Client: What surface of the target does this minibinder cover?

Consultant: It covers a patch of helices, strands and loops on an HTH marR-type domain-containing protein from Cytophagales, where aromatic and aliphatic side chains lie among charged ones.

Client: Here is the target sequence: MTDPEFDILDELYFVTPFAALRQKTGLPAAELTQHLRSLLERGLIRSYWPDPDTELAYEESSFGALSQDCLFLASKEGLLQHNTR

And the 94-residue starting binder: SIEEYKEEIFRESRKQIQRAFAGDEEKLKEIEEILRKMFEAPSNEELLEAAFELKGVLIEKIEDEEVIEILHDVLAFLVDDIKIVEEMVEKLKQ

Consultant: The structures and binding effects we discuss may be plausible, but all are computed, not measured. Each step is compared with the reference, the best design so far.

Client: The first step is Arg14Trp, in binder helix 1. The arginine rests against target Phe14 and Leu73 and hydrogen-bonds to the Ala74 backbone.

Consultant: It is predicted to be deleterious. The variant has no reliable placement on the target, perhaps because a rigid indole cannot reproduce arginine's reach to that backbone.

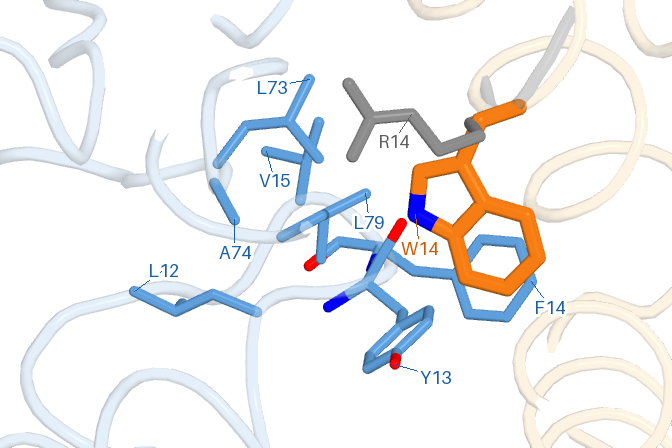
Arg14Trp, overlaid on the reference pose near target Phe14, Leu73 and Ala74, with the old side chain gray, the new one orange and target residues blue. The close-ups each come from a single predicted structure, whose polar contacts are dashed; some don't hold up in repeat predictions, and the text doesn't count them.

Client: What about Arg19Gln, where the helix 1 arginine has no consistent target contact?

Consultant: The variant is superior by the score and becomes the reference. Glutamine makes no steady contact either, but binder Lys15 gains a salt bridge to target Asp53, and binder Arg11 no longer crowds the like-charged target Arg46. The benefit may be indirect.

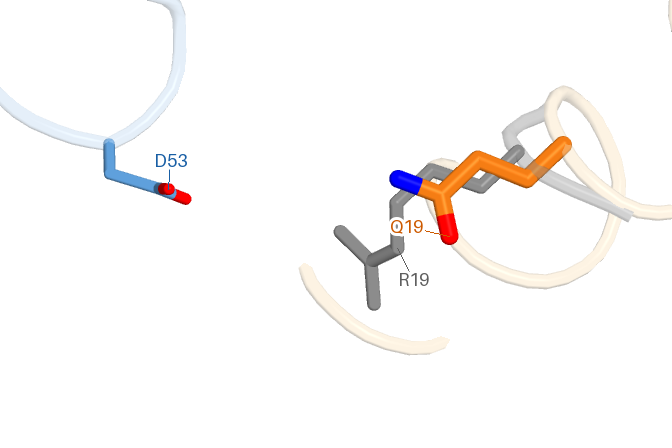
Arg19Gln, shown with target Asp53.

Client: In helix 2, Phe39Leu replaces a ring lying against target Leu79, Leu80 and Asn83.

Consultant: The prediction is neutral, so Phe39 stays. Leucine retains only the Leu79 contact, suggesting the other two add little.

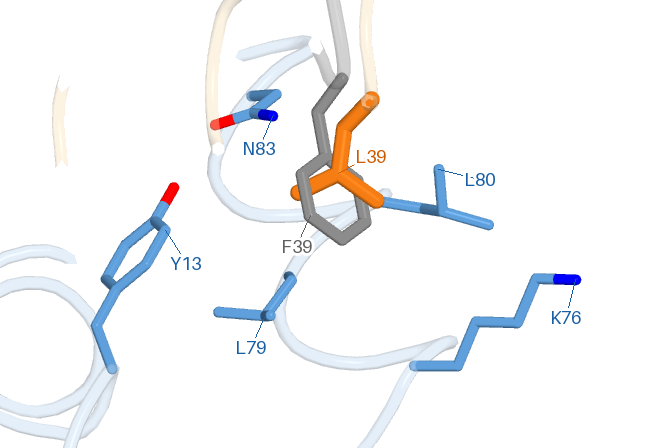
Phe39Leu, with target Leu79, Leu80 and Asn83.

Client: And Ile31Ala? This helix 2 isoleucine only grazes target Phe14.

Consultant: By the score it is level with the reference, which stands. Alanine and binder residues 32 and 35 now meet target Phe14, possibly compensating for the lost bulk.

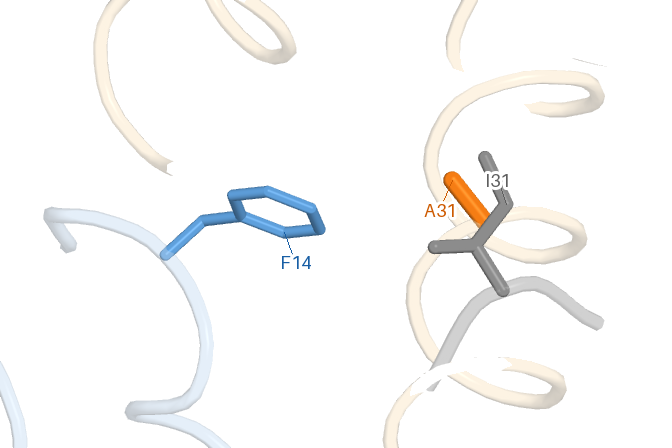
Ile31Ala, beside target Phe14.

Client: Glu7Val removes a helix 1 glutamate that touches target Arg46, Ser75 and Lys76 and hydrogen-bonds to the Lys76 backbone.

Consultant: That variant is inferior by the score. Valine merely brushes Arg46; being short and nonpolar, it probably cannot replace glutamate's reach or hydrogen bond.

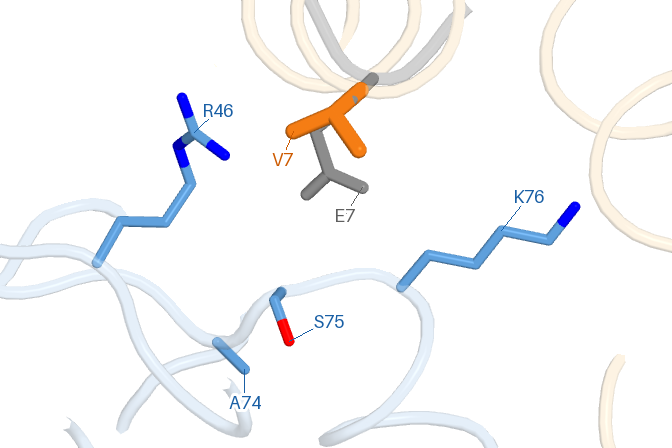
Glu7Val, with target Arg46, Ser75 and Lys76.

Client: How does Gln18Pro fare? The helix 1 glutamine lies against target Phe14 and Val15, hydrogen-bonding to the latter's backbone.

Consultant: It is predicted to be deleterious, and no dependable bound arrangement emerges. Proline lacks the side-chain amide and tends to disrupt helices; either could be responsible.

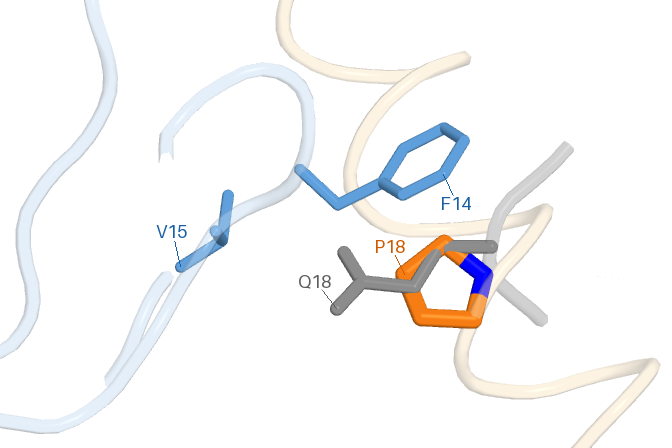
Gln18Pro, with target Phe14 and Val15.

Client: What does Ile31Trp do, given isoleucine's marginal contact with target Phe14?

Consultant: The result is inferior by the score, although tryptophan reaches both target Tyr13 and Phe14. Since alanine is tolerated, the large ring may crowd this part of the interface.

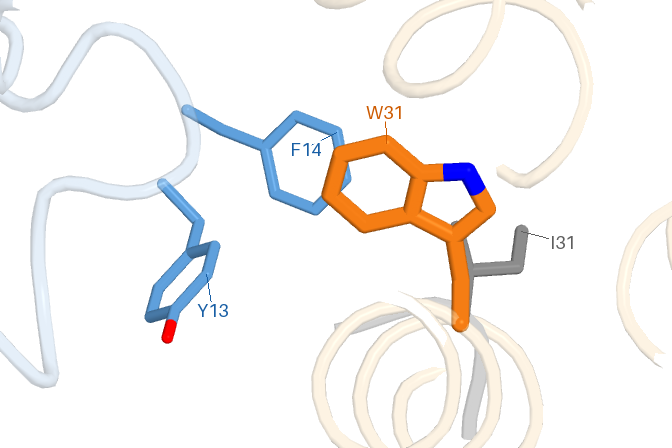
Ile31Trp, with target Tyr13 and Phe14.

Client: Arg14His/Glu40Asp changes two residues. Binder Arg14 contacts target Phe14, Leu73 and Ala74, while Glu40, in helix 2, touches target Asn83.

Consultant: The pair is predicted to be strongly deleterious, with no trustworthy pose. Losing Arg14 is a plausible cause, given the tryptophan result, but neither substitution is isolated here.

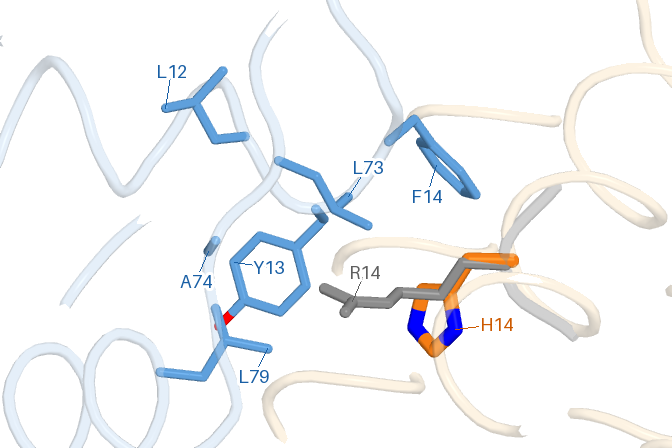
Arg14His, with target Tyr13, Phe14, Leu73 and Ala74.

Client: What about Glu40Arg alone, replacing that glutamate against target Asn83?

Consultant: This is superior by the score and is carried forward. Arginine keeps the contact and adds a hydrogen bond to Asn83, which may favor a long hydrogen-bond donor.

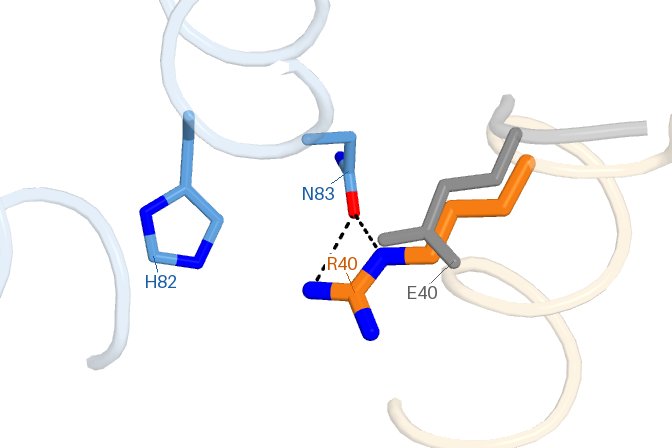
Glu40Arg, with target His82 and Asn83.

Client: Consider Glu7Asp/Phe10Leu, in helix 1. Glu7 meets target Arg46, Ser75 and Lys76, and Phe10 rests on target Leu79.

Consultant: Together they are predicted to be deleterious. Aspartate keeps the Lys76 backbone bond and forms a salt bridge with Arg46 but loses Ser75, while leucine scarcely reaches Leu79. Reduced packing at either position could explain it.

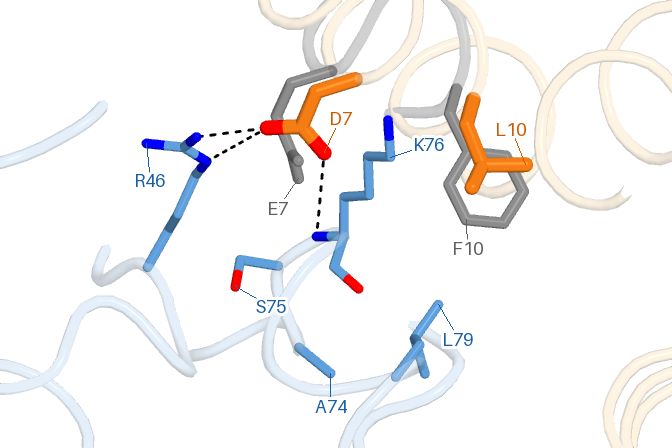
Glu7Asp/Phe10Leu, with target Arg46, Ser75, Lys76 and Leu79.

Client: Glu8Lys reverses a helix 1 charge that has no stable partner on the target.

Consultant: It is inferior by the score. Lysine finds no partner either, and binder Arg11 loses a hydrogen bond to the target Pro52 backbone. Direct contacts do not explain this outcome.

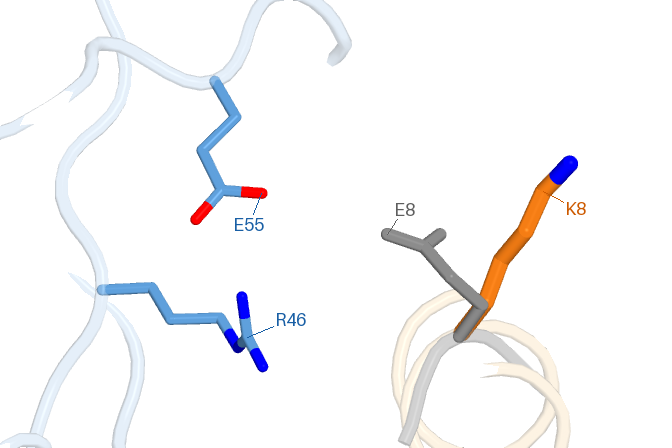
Glu8Lys, with target Arg46 and Glu55.

Client: And Leu78Phe, in helix 4, where leucine makes no lasting target contact?

Consultant: It is predicted to be neutral and is not kept. Phenylalanine also stays off the target, and the contact shifts elsewhere appear to matter little overall.

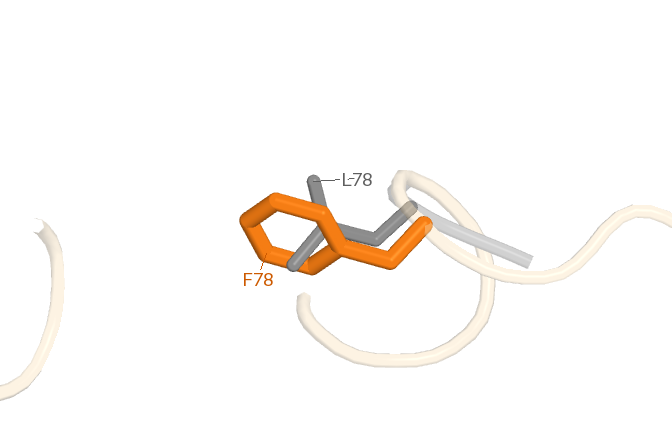
Leu78Phe, with no target residue near enough to draw.

Client: Arg36Lys is in helix 2. The arginine leans on target Tyr13 and engages Asp10 through both a salt bridge and a backbone hydrogen bond.

Consultant: Lysine is superior by the score and joins the reference. It preserves the salt bridge and Tyr13 contact but drops the hydrogen bond, so the contacts leave the gain unexplained.

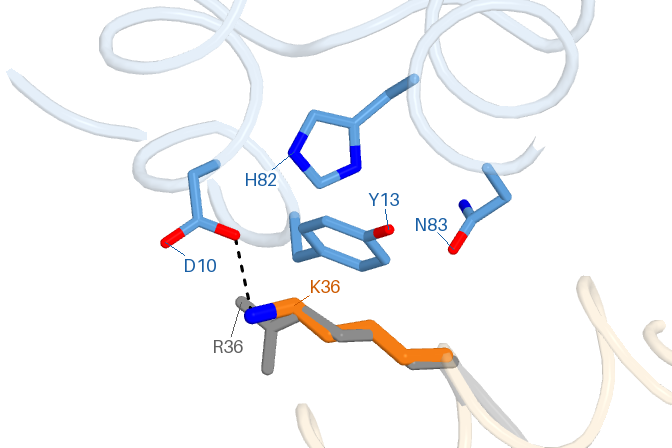
Arg36Lys, with target Asp10 and Tyr13.

Client: What of Arg11Ile/Glu32Lys? Arg11, in helix 1, touches target Tyr48 and Leu73 and bonds to the Pro52 backbone. Glu32, in helix 2, lies on target Tyr13 near the like-charged Asp10.

Consultant: The pair is predicted to be beneficial, and both are kept. Ile11 sits against target Arg46 and Leu73. Lys32 retains Tyr13 and gains a salt bridge and backbone hydrogen bond with Asp10. Binder Glu7 and Glu8 now pair with target Arg46, though binder Lys15 loses its salt bridge. Better charge matching is a likely reason, but the credit cannot be divided.

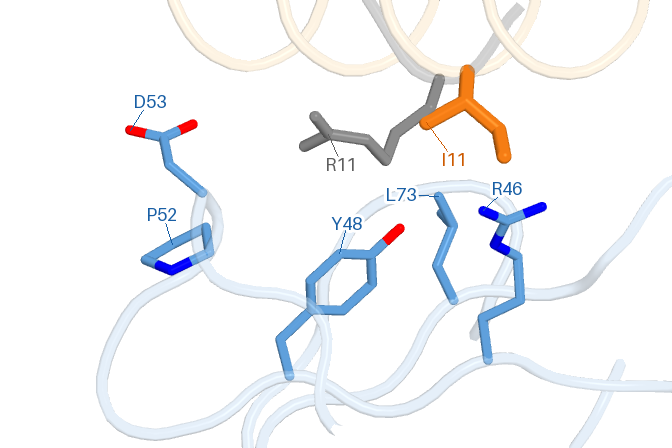
Arg11Ile, with target Arg46, Tyr48, Pro52 and Leu73.

Client: Lys36Glu reverses the charge of a binder residue that pairs with target Asp10 and touches Tyr13.

Consultant: The predicted effect is neutral, so Lys36 remains. Glutamate keeps the Tyr13 packing and hydrogen-bonds to target Tyr13 and His82, perhaps offsetting repulsion from Asp10.

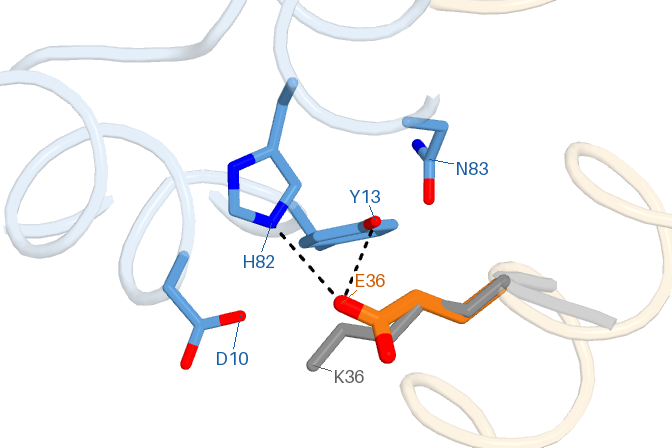
Lys36Glu, with target Asp10, Tyr13 and His82.

Client: How about Phe77Val, where the helix 4 ring rests against target Lys76?

Consultant: Superior by the score, this variant becomes the reference. Valine still touches Lys76, binder Phe10 now does too, and binder Arg14 gains a bond to the target Tyr13 backbone, although Glu7 loses its salt bridge. The smaller side chain may let helix 1 settle differently.

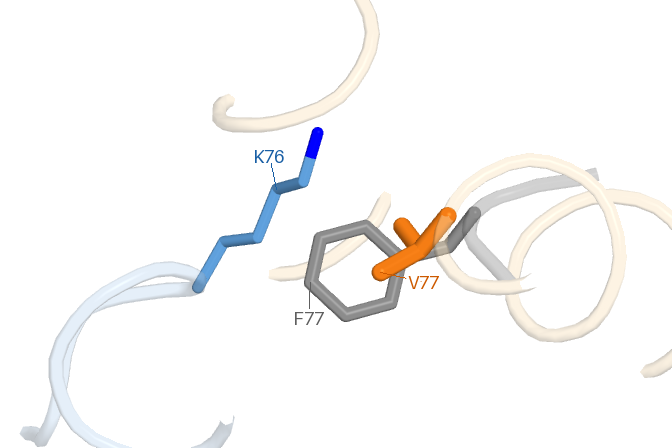
Phe77Val, beside target Lys76.

Client: Which design is best overall?

Consultant: The one carrying Arg11Ile/Arg19Gln/Glu32Lys/Arg36Lys/Glu40Arg/Phe77Val. It is far superior to the start by the score, with a confidently predicted interface. Its sequence is: SIEEYKEEIFIESRKQIQQAFAGDEEKLKEIKEILKKMFRAPSNEELLEAAFELKGVLIEKIEDEEVIEILHDVLAVLVDDIKIVEEMVEKLKQ

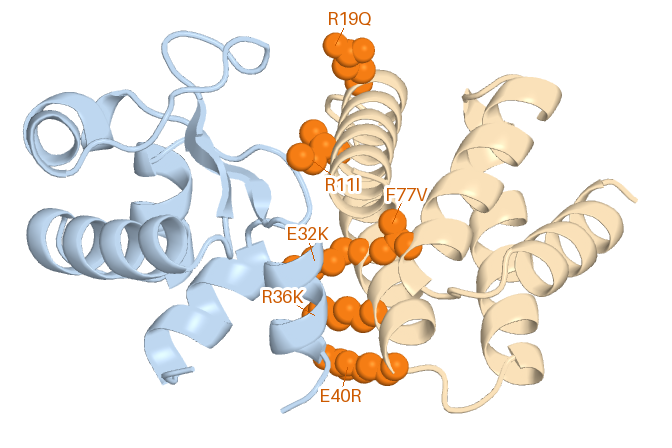
The final complex, with the target pale blue, the binder pale orange and side chains differing from the start as orange spheres.

Client: So what does this target want from a binder?

Consultant: On binder helix 1, the predictions favor long polar side chains that reach the target backbone: Glu7 to Lys76, Arg14 to Tyr13 and Ala74, and Gln18 to Val15. Around them, binder Ile17, Leu28, Ile31 and Leu35 cover target Tyr13 and Phe14, while binder Phe10 and Phe39 cover target Leu79, with leucine tolerated at 39.

They also favor Ile11 near target Arg46 together with Lys32 near target Asp10, plus an arginine donor at 40, glutamine at 19 and a compact valine at 77. Position 36 accepts lysine or glutamate. The things to avoid are replacing Arg14, proline at 18, valine at 7, shortening 7 and 10 together, lysine at 8 and tryptophan's bulk at 31.